Variants of a 68-residue minibinder against a DUF5615 domain-containing protein from Halobacteria

The target is a DUF5615 domain-containing protein from Halobacteria, and the binder is a minibinder of 68 residues.

Target sequence: MSYRVLVGENLDPQTALFLRNRGHDALHVSEVLGSGTEDDAIAKYAREQEYVILTNDRDFVALERTHELKVVLATDNDMPAHEIANTVDELAELVPESTDLGRVTWV

Starting design: DVERIYKSAQRFLIRLARGKTEEEKREIRIAFIRLQRLQDVIEDLGIDEEIIIYILEKLAEIFEEEFQ

A model of the two together, with the target as the first chain:
Amino acid sequence: MSYRVLVGENLDPQTALFLRNRGHDALHVSEVLGSGTEDDAIAKYAREQEYVILTNDRDFVALERTHELKVVLATDNDMPAHEIANTVDELAELVPESTDLGRVTWV
Amino acid sequence: DVERIYKSAQRFLIRLARGKTEEEKREIRIAFIRLQRLQDVIEDLGIDEEIIIYILEKLAEIFEEEFQ
Repeated sequence: MSYRVLVGENLDPQTALFLRNRGHDALHVSEVLGSGTEDDAIAKYAREQEYVILTNDRDFVALERTHELKVVLATDNDMPAHEIANTVDELAELVPESTDLGRVTWV
Repeated sequence: DVERIYKSAQRFLIRLARGKTEEEKREIRIAFIRLQRLQDVIEDLGIDEEIIIYILEKLAEIFEEEFQ
């Protein structure tokens, strides 16, 4: 009932904090990777560390096609960080093993 | 707009699971995973958006005919 979540650079870092408060292993990319890190490197890091990528950037959808990457897309610009985190938490209750997720999940 | 359909359906199923029993959640999970498998297969095939919408409309018609 917990995910490992890597929160994309364009989402509010508080999203990771809210997810950690819900018991998930969540980090914002800025906490672990240098500024200007390329999307391929971010994706490689996520696969190696078994993170689901939580992002608003559709470019990660193309990257998931080459490997075991799981992408959760939060493309609703009006959804605040706590609501994004709550929806991901509800997703984790519905699908307890993140490895069972399809390549793209919409939240 | 196919993406909007996937987004709406997945968000609906996530919210539908709120406050449900474990048996009900298991049924919703199966539907959610099957929707994601369909999404993955359609993406792998590179099917045109118009064709995807046509297929989804035909499936919906079939399910409407099979509903009790």

The structures and the binding effects reported here are all computed, not measured; plausible as they may be, they are only predictions.

The first variant carried three mutations in helix 1 of the starting design: tyrosine 6 to phenylalanine, isoleucine 14 to serine and alanine 17 to isoleucine. Tyr6 made only marginal contact with the target's Trp106, Ile14 lay against the target's Glu90 and Leu91, and Ala17 just reached its Leu94. With all three in place, the overall complex was predicted to be more loosely bound, and the starting design was kept. Phe6 still only grazed Trp106, and Ile17 now rested on the target's Glu93 and Leu94, but Ser14 kept only slight contact with Glu90 and Leu94. Binder residues Lys7 and Arg11 also lost their contacts with the target's Thr75, Asp76 and Val107. One likely factor is that serine, small and polar, is a poor partner for Leu91.

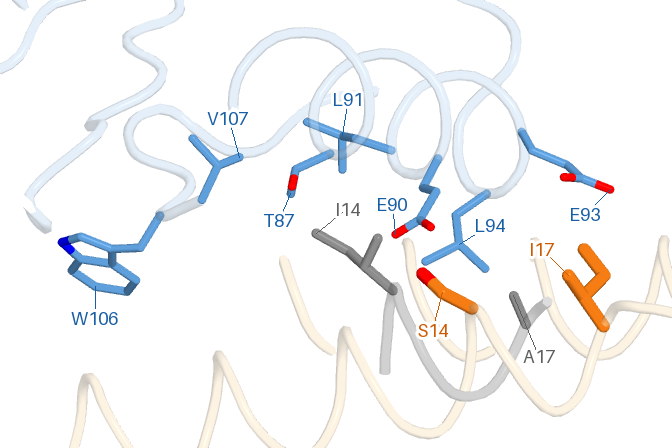
Isoleucine 14 to serine and alanine 17 to isoleucine, with the old side chains in gray, the new ones in orange and target residues including Glu90, Leu91 and Leu94 in blue. Each close-up shows one of several predicted models, with close polar atoms joined by dashes; the text follows the consensus of the predictions, so the two can differ.

The next variant changed aspartate 40 to glutamate in helix 2. Asp40 held the target's Arg103 through a salt bridge, close packing and hydrogen bonds involving the backbone of each residue. In terms of binding the target, the mutation presumably left the binder on par with the best design so far, and it was not carried forward. Glu40 still lay against Arg103 and hydrogen-bonded to its backbone, while the binder's Glu43 gained a salt bridge to the same arginine. The binder's Gln39 exchanged its hydrogen bonds to Val104 and Trp106 for packing on Trp106. Both acids are negatively charged, which probably explains the tolerance.

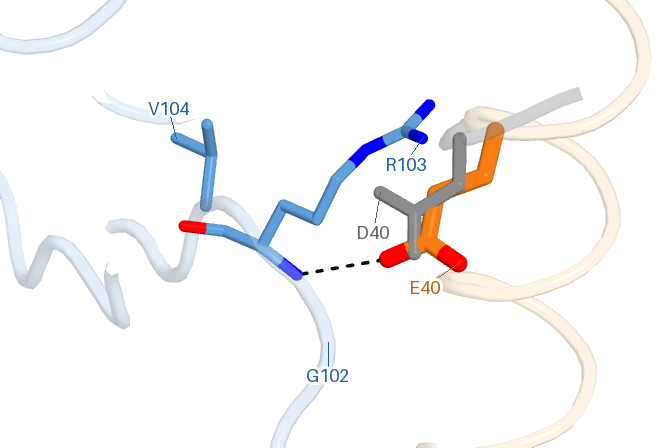
Aspartate 40 to glutamate, beside the target's Gly102, Arg103 and Val104.

Three mutations came together in the following variant: arginine 18 to lysine in the loop, and phenylalanine 32 to tyrosine and glutamine 39 to glycine in helix 2. Arg18 packed on the target's Glu90 and formed a salt bridge with it, Phe32 sat against the target's Leu91, Leu94 and Val95, and Gln39 hydrogen-bonded to Trp106 and to the backbone of Val104. Once these were introduced, the binder became, by prediction, a far weaker one, and the starting design stayed in place. The complex could not be modelled reliably, so no new contacts can be described. Tyrosine's added hydroxyl may sit poorly among those hydrophobic target residues, but the three effects cannot be separated.

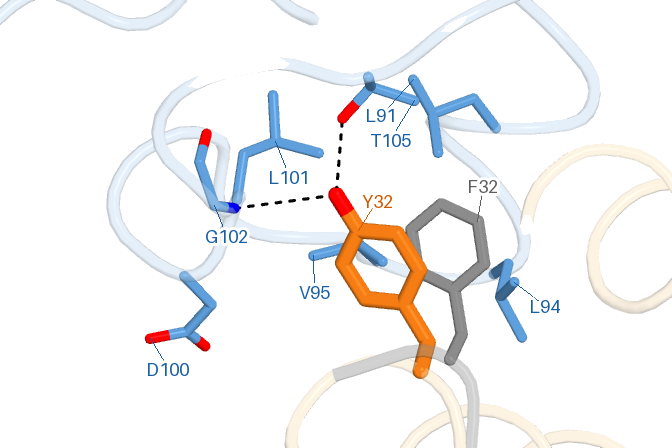
Phenylalanine 32 to tyrosine, near target residues including Leu91, Leu94 and Val95.

Aspartate 44 to glutamate, also in helix 2, was then tried alone. Asp44 formed a salt bridge with the target's Arg103. With glutamate there, the binder appeared in the model to bind the target just as tightly, and the starting design was retained. Glu44 made no lasting contact with the target, and the binder's Asp40 lost its own salt bridge to Arg103. Why losing these contacts carried no predicted cost is not clear from the model.

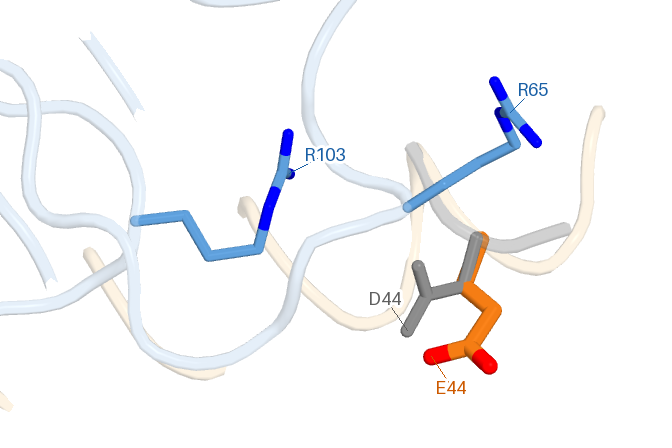
Aspartate 44 to glutamate, with the target's Arg65 and Arg103.

Another variant combined tyrosine 6 to lysine and alanine 9 to asparagine in helix 1 with glutamine 39 to methionine in helix 2. Tyr6 only grazed the target's Trp106, Ala9 had no lasting contact with the target, and Gln39 hydrogen-bonded to Trp106 and the backbone of Val104. The binder carrying all three was predicted to outperform the best design so far, and the three mutations were carried forward together. Lys6 now packed on Trp106, Asn9 still made no lasting contact, and Met39 met Trp106 only marginally. Lysine's long side chain may cover the tryptophan well, though the gain cannot be assigned to any one of the three.

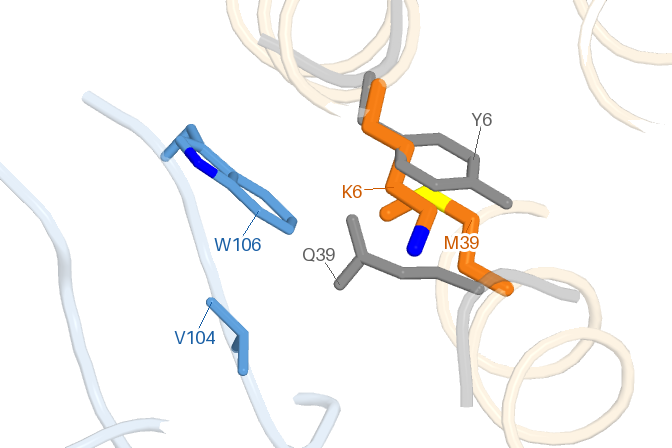
Tyrosine 6 to lysine and glutamine 39 to methionine, around the target's Val104 and Trp106.

On this new background, a variant changed lysine 6 to alanine, aspartate 40 to glutamine and glutamate 43 to aspartate. Lys6 packed on the target's Trp106, Asp40 held the target's Arg103 by a salt bridge, a backbone hydrogen bond and packing, and Glu43 slightly touched the target's Arg65. With this set, the overall complex seemed, in the prediction, more loosely bound, and the mutations were dropped. Ala6 still met Trp106, but Gln40 made only slight contact with Arg103, Asp43 made no lasting contact, and the binder's Asp44 lost a salt bridge to Arg65. Glutamine is uncharged and cannot pair ionically with Arg103, which may be part of the cause.

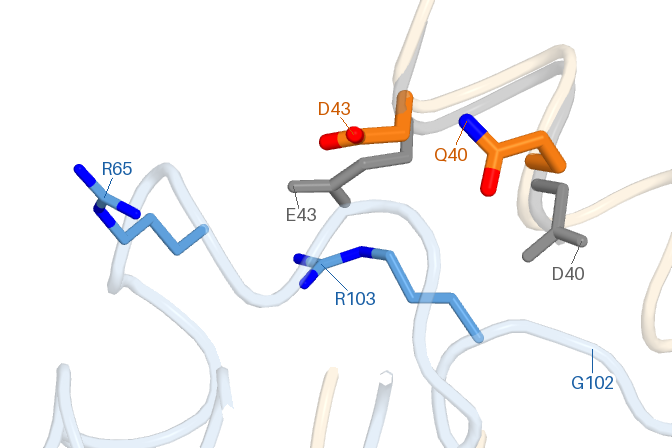
Aspartate 40 to glutamine and glutamate 43 to aspartate, near the target's Arg65, Gly102 and Arg103.

Lysine 7 to arginine and glutamine 10 to alanine, both in helix 1, were next combined with valine 41 to leucine in helix 2. Lys7 formed a salt bridge with the target's Asp76 and packed on its Trp106, Gln10 hydrogen-bonded to the backbone of Trp106, and Val41 had no lasting contact. In terms of binding the target, the three together presumably made the binder far inferior to the best design so far, which was left unchanged. Arg7 kept its packing on Trp106 but not the salt bridge, Ala10 barely reached Trp106, and Leu41 remained without lasting contact. Alanine's side chain cannot hydrogen-bond, so the change at position 10 probably contributed.

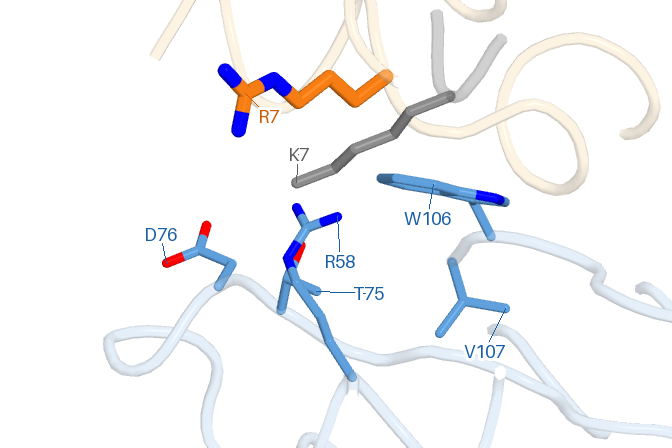
Lysine 7 to arginine, with target residues including Thr75, Asp76 and Trp106.

The variant after that carried leucine 13 to tryptophan in helix 1, arginine 18 to tyrosine in the loop and isoleucine 28 to glutamate in helix 2. Leu13 touched the target's Leu94 lightly, Ile28 packed on that same leucine, and Arg18 both packed on and formed a salt bridge with the target's Glu90. Once these mutations were introduced, the binder became a much weaker one in the prediction, and none was kept. The new complex was too uncertain to read for contacts. A charged glutamate facing Leu94 is a plausible problem, but the other two changes may matter as well.

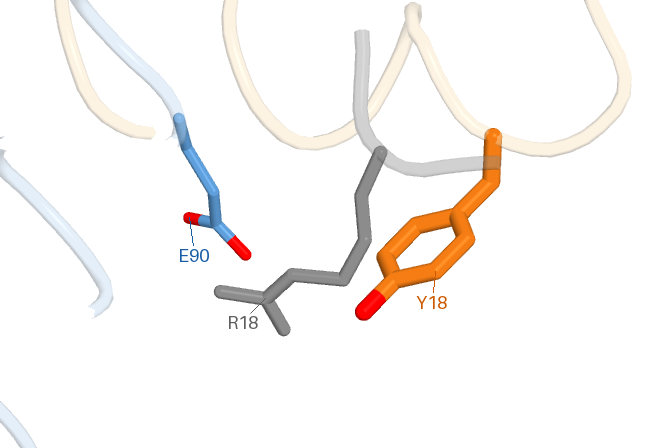
Arginine 18 to tyrosine, laid onto the earlier design's pose, beside the target's Glu90.

Lysine 7 to histidine and arginine 15 to tyrosine, in helix 1, were then joined by arginine 18 to lysine in the loop. Lys7 paired with the target's Asp76 and packed on its Trp106, Arg15 lightly touched the target's Met79, and Arg18 held Glu90 as before. With these changes, the binder appeared, by prediction, to bind the target less tightly, and the best design so far stood. His7 packed on Trp106 and Val107 and hydrogen-bonded to the backbone of Val107, Tyr15 had no lasting contact, and Lys18 preserved both the packing and the salt bridge at Glu90. The lost ionic contact with Asp76 may have outweighed what histidine gained.

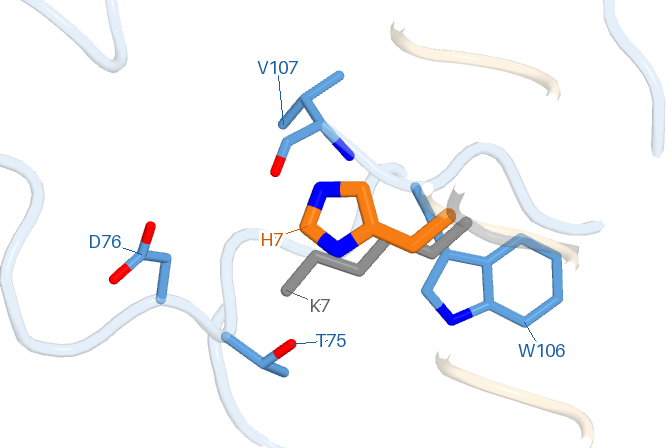
Lysine 7 to histidine, near the target's Thr75, Asp76, Trp106 and Val107.

A further variant combined arginine 15 to tryptophan in helix 1, arginine 18 to proline in the loop and lysine 25 to alanine in helix 2. Arg15 had slight contact with the target's Met79, while Arg18 and Lys25 formed salt bridges with the target's Glu90 and Glu93 respectively. This binder was predicted to fall far short of the best design so far, and the mutations were discarded. Its placement on the target was not modelled with confidence, so its contacts are unknown. Proline and alanine both remove a positive charge that faced a target glutamate, a likely though unproven contributor.

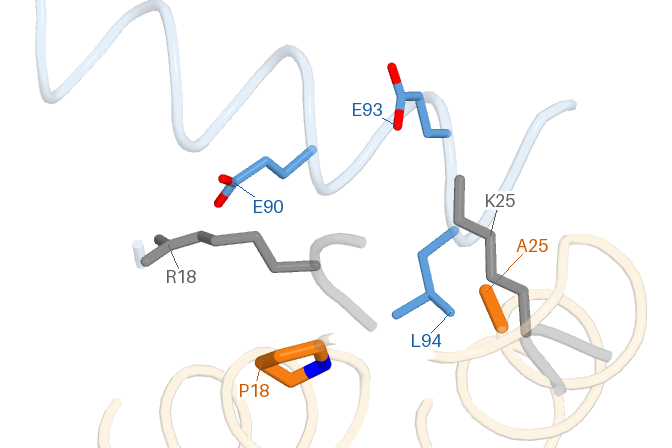
Arginine 18 to proline and lysine 25 to alanine, laid onto the earlier design's pose, with the target's Glu90, Glu93 and Leu94.

Glutamine 10 to histidine, in helix 1, was tested as a single mutation. Gln10 hydrogen-bonded to the backbone of the target's Trp106. With histidine there, the overall complex seemed, in the prediction, more tightly bound, and the mutation was carried forward. His10 gave up that hydrogen bond and packed on the target's Thr105 and Trp106. Histidine's aromatic ring probably suits the tryptophan, and here the predicted gain belongs to this one change.

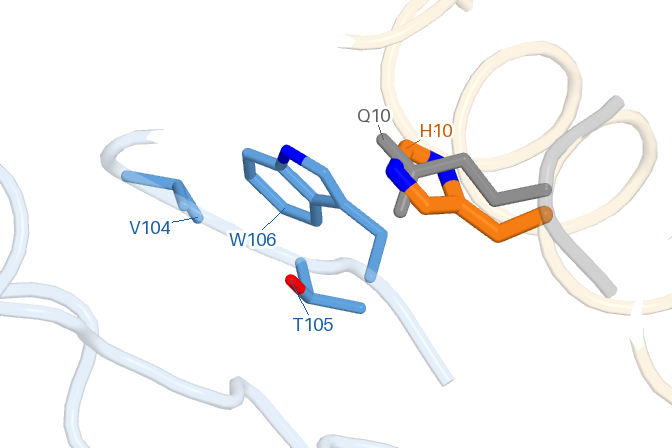
Glutamine 10 to histidine, among the target's Val104, Thr105 and Trp106.

The next set was lysine 6 to tyrosine in helix 1, arginine 18 to asparagine in the loop and lysine 25 to leucine in helix 2. Lys6 packed on the target's Trp106, Arg18 packed on and paired with Glu90, and Lys25 formed a salt bridge with Glu93. In terms of binding the target, these changes presumably made the binder inferior to the best design so far, which was retained. Tyr6 still packed on Trp106, but Asn18 and Leu25 made only slight contact with the glutamates. The loss of two positive charges facing acidic target residues is a reasonable explanation.

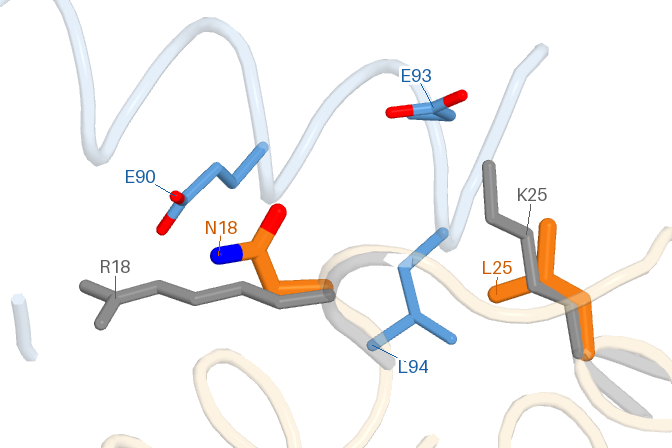
Arginine 18 to asparagine and lysine 25 to leucine, beside the target's Glu90, Glu93 and Leu94.

Lysine 7 to aspartate in helix 1 was combined with isoleucine 28 to lysine and glutamine 36 to arginine in helix 2. Lys7 hydrogen-bonded to the target's Thr75 and packed on Trp106, Ile28 packed on Leu94, and Gln36 packed on Gly102, hydrogen-bonding to its backbone and to Thr105. Once the three were introduced, the binder became, by prediction, a far weaker one, and they were rejected. No dependable model of the complex emerged. Setting a charged lysine against Leu94 may have hurt, but no single mutation can be blamed.

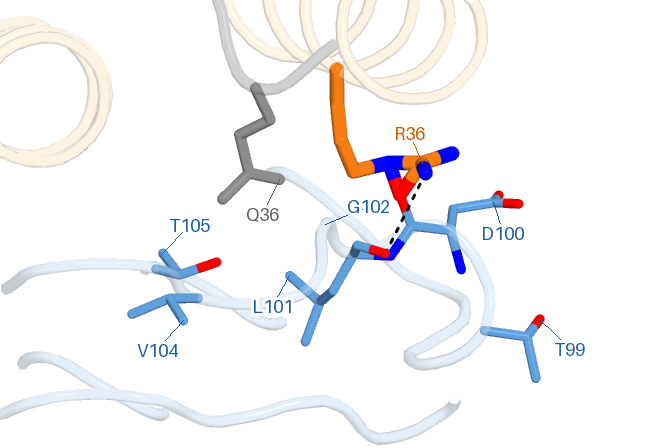
Glutamine 36 to arginine, near target residues including Gly102, Val104 and Thr105.

Serine 8 to glutamate, in helix 1, was made alone. Ser8 had no lasting contact with the target. With glutamate, the binder appeared in the model to bind the target just as tightly, and serine was kept. Glu8 had no lasting contact either, consistent with a position outside the interface.

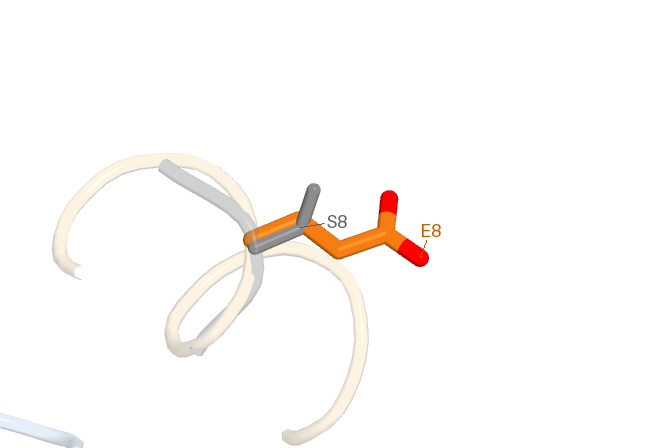
Serine 8 to glutamate, with no target residue close enough to be drawn.

Lysine 7 to asparagine followed, again as a single mutation. Lys7 hydrogen-bonded to the target's Thr75 and packed on its Trp106. The binder carrying asparagine was predicted to underperform the best design so far by a wide margin, and lysine stayed. Asn7 packed on Trp106 and Val107 and hydrogen-bonded to the backbone of Val107, but no longer reached Thr75. Asparagine is shorter and uncharged, which may explain part of the loss, though the contacts alone do not account for its size.

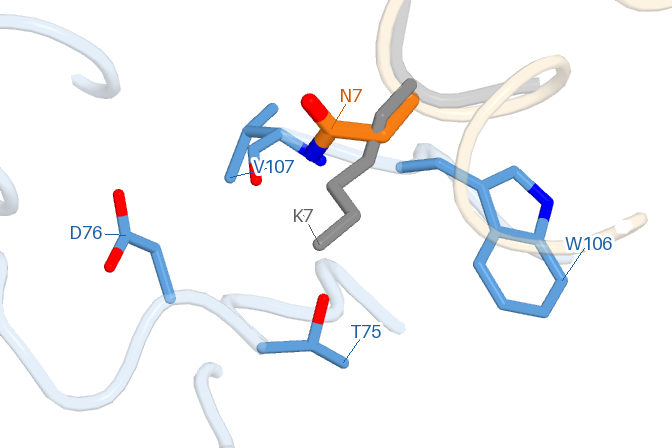
Lysine 7 to asparagine, with the target's Thr75, Asp76, Trp106 and Val107.

In helix 2, lysine 25 was changed to arginine. Lys25 formed a salt bridge with the target's Glu93. With this mutation, the overall complex seemed, by prediction, just as tightly bound, and lysine was retained. Arg25 kept the salt bridge and also packed on Glu93. The positive charge was preserved, which is probably why little changed.

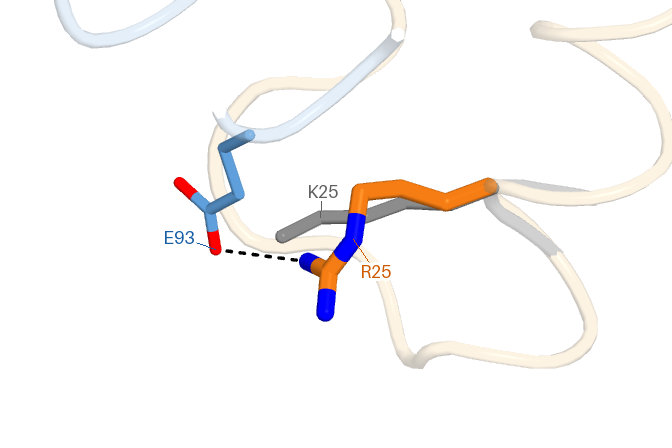
Lysine 25 to arginine, beside the target's Glu93.

Glutamate 43 to aspartate, in helix 2, was next examined alone. Glu43 touched the target's Arg65 through a hydrogen bond from its own backbone. In terms of binding the target, the change presumably left the binder on par with the best design so far, and glutamate was kept. Asp43 made only slight contact with Arg65 and Arg103. The negative charge was unchanged, in keeping with the small effect.

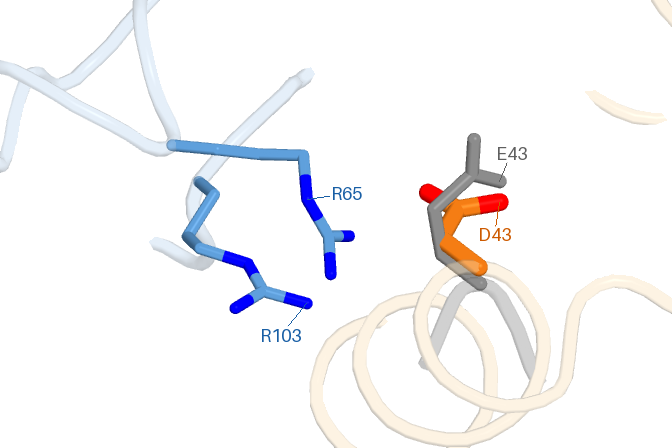
Glutamate 43 to aspartate, near the target's Arg65 and Arg103.

The same residue was also changed from glutamate 43 to threonine, starting from the same backbone hydrogen bond to the target's Arg65. Once threonine was introduced, the binder became neither tighter nor weaker in the prediction, and glutamate remained. Thr43 lightly touched the target's Glu64 and Arg103. Since threonine is uncharged, a negative charge at position 43 seems to matter little.

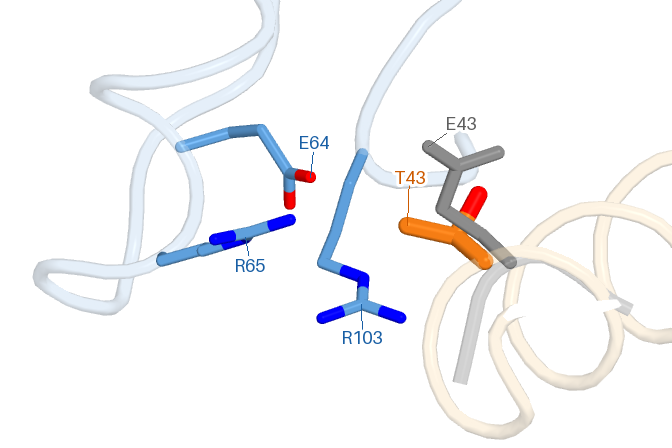
Glutamate 43 to threonine, with the target's Glu64, Arg65 and Arg103.

The best design overall was therefore the one carrying tyrosine 6 to lysine, alanine 9 to asparagine, glutamine 10 to histidine and glutamine 39 to methionine. It was predicted to bind far better than the starting design.

Final design: DVERIKKSNHRFLIRLARGKTEEEKREIRIAFIRLQRLMDVIEDLGIDEEIIIYILEKLAEIFEEEFQ

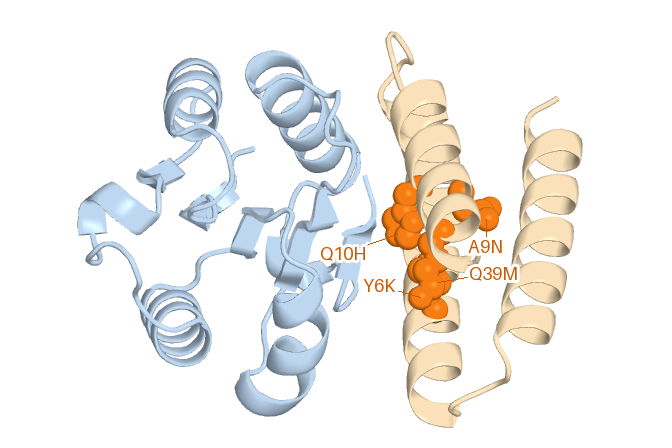
The whole final complex, with the target in pale blue, the binder in pale orange and the side chains that differ from the starting design as orange spheres.

For this target, the predictions favor a helix 1 that covers Trp106. Histidine at binder position 10 has the clearest support, since it was tested alone; lysine at 6 is promising, but it arrived with two other mutations. Lysine at 7 is best kept: asparagine alone was predicted to be far worse, and arginine, histidine and aspartate each appeared in weaker combinations.

Along the target's acidic stretch, the predictions favor positive side chains at binder positions 18 and 25, facing Glu90 and Glu93. Arginine matched lysine at 25, and lysine preserved arginine's contacts at 18, although only within weaker combinations. Neutral replacements at both positions also appeared only in weaker combinations. Hydrophobic side chains are the prudent choice at 14, 28 and 32, which meet Leu91, Leu94 and Val95 between them; polar or charged substitutes there always came in losing groups, so their individual costs remain uncertain.

Near the target's Arg103, an acid at binder position 40 looks useful: glutamate matched aspartate, while neutral glutamine belonged to a weaker set. Aspartate and glutamate were equivalent at 44, and position 43 tolerated even threonine. Glutamine at 36, which contacts Gly102 and Thr105, is worth keeping, though arginine there was tried only alongside other changes. The main things to avoid are disturbing Lys7, stripping positive charge from the side facing Glu90 and Glu93, and placing charge against Leu94, with the last two inferred from combined mutations.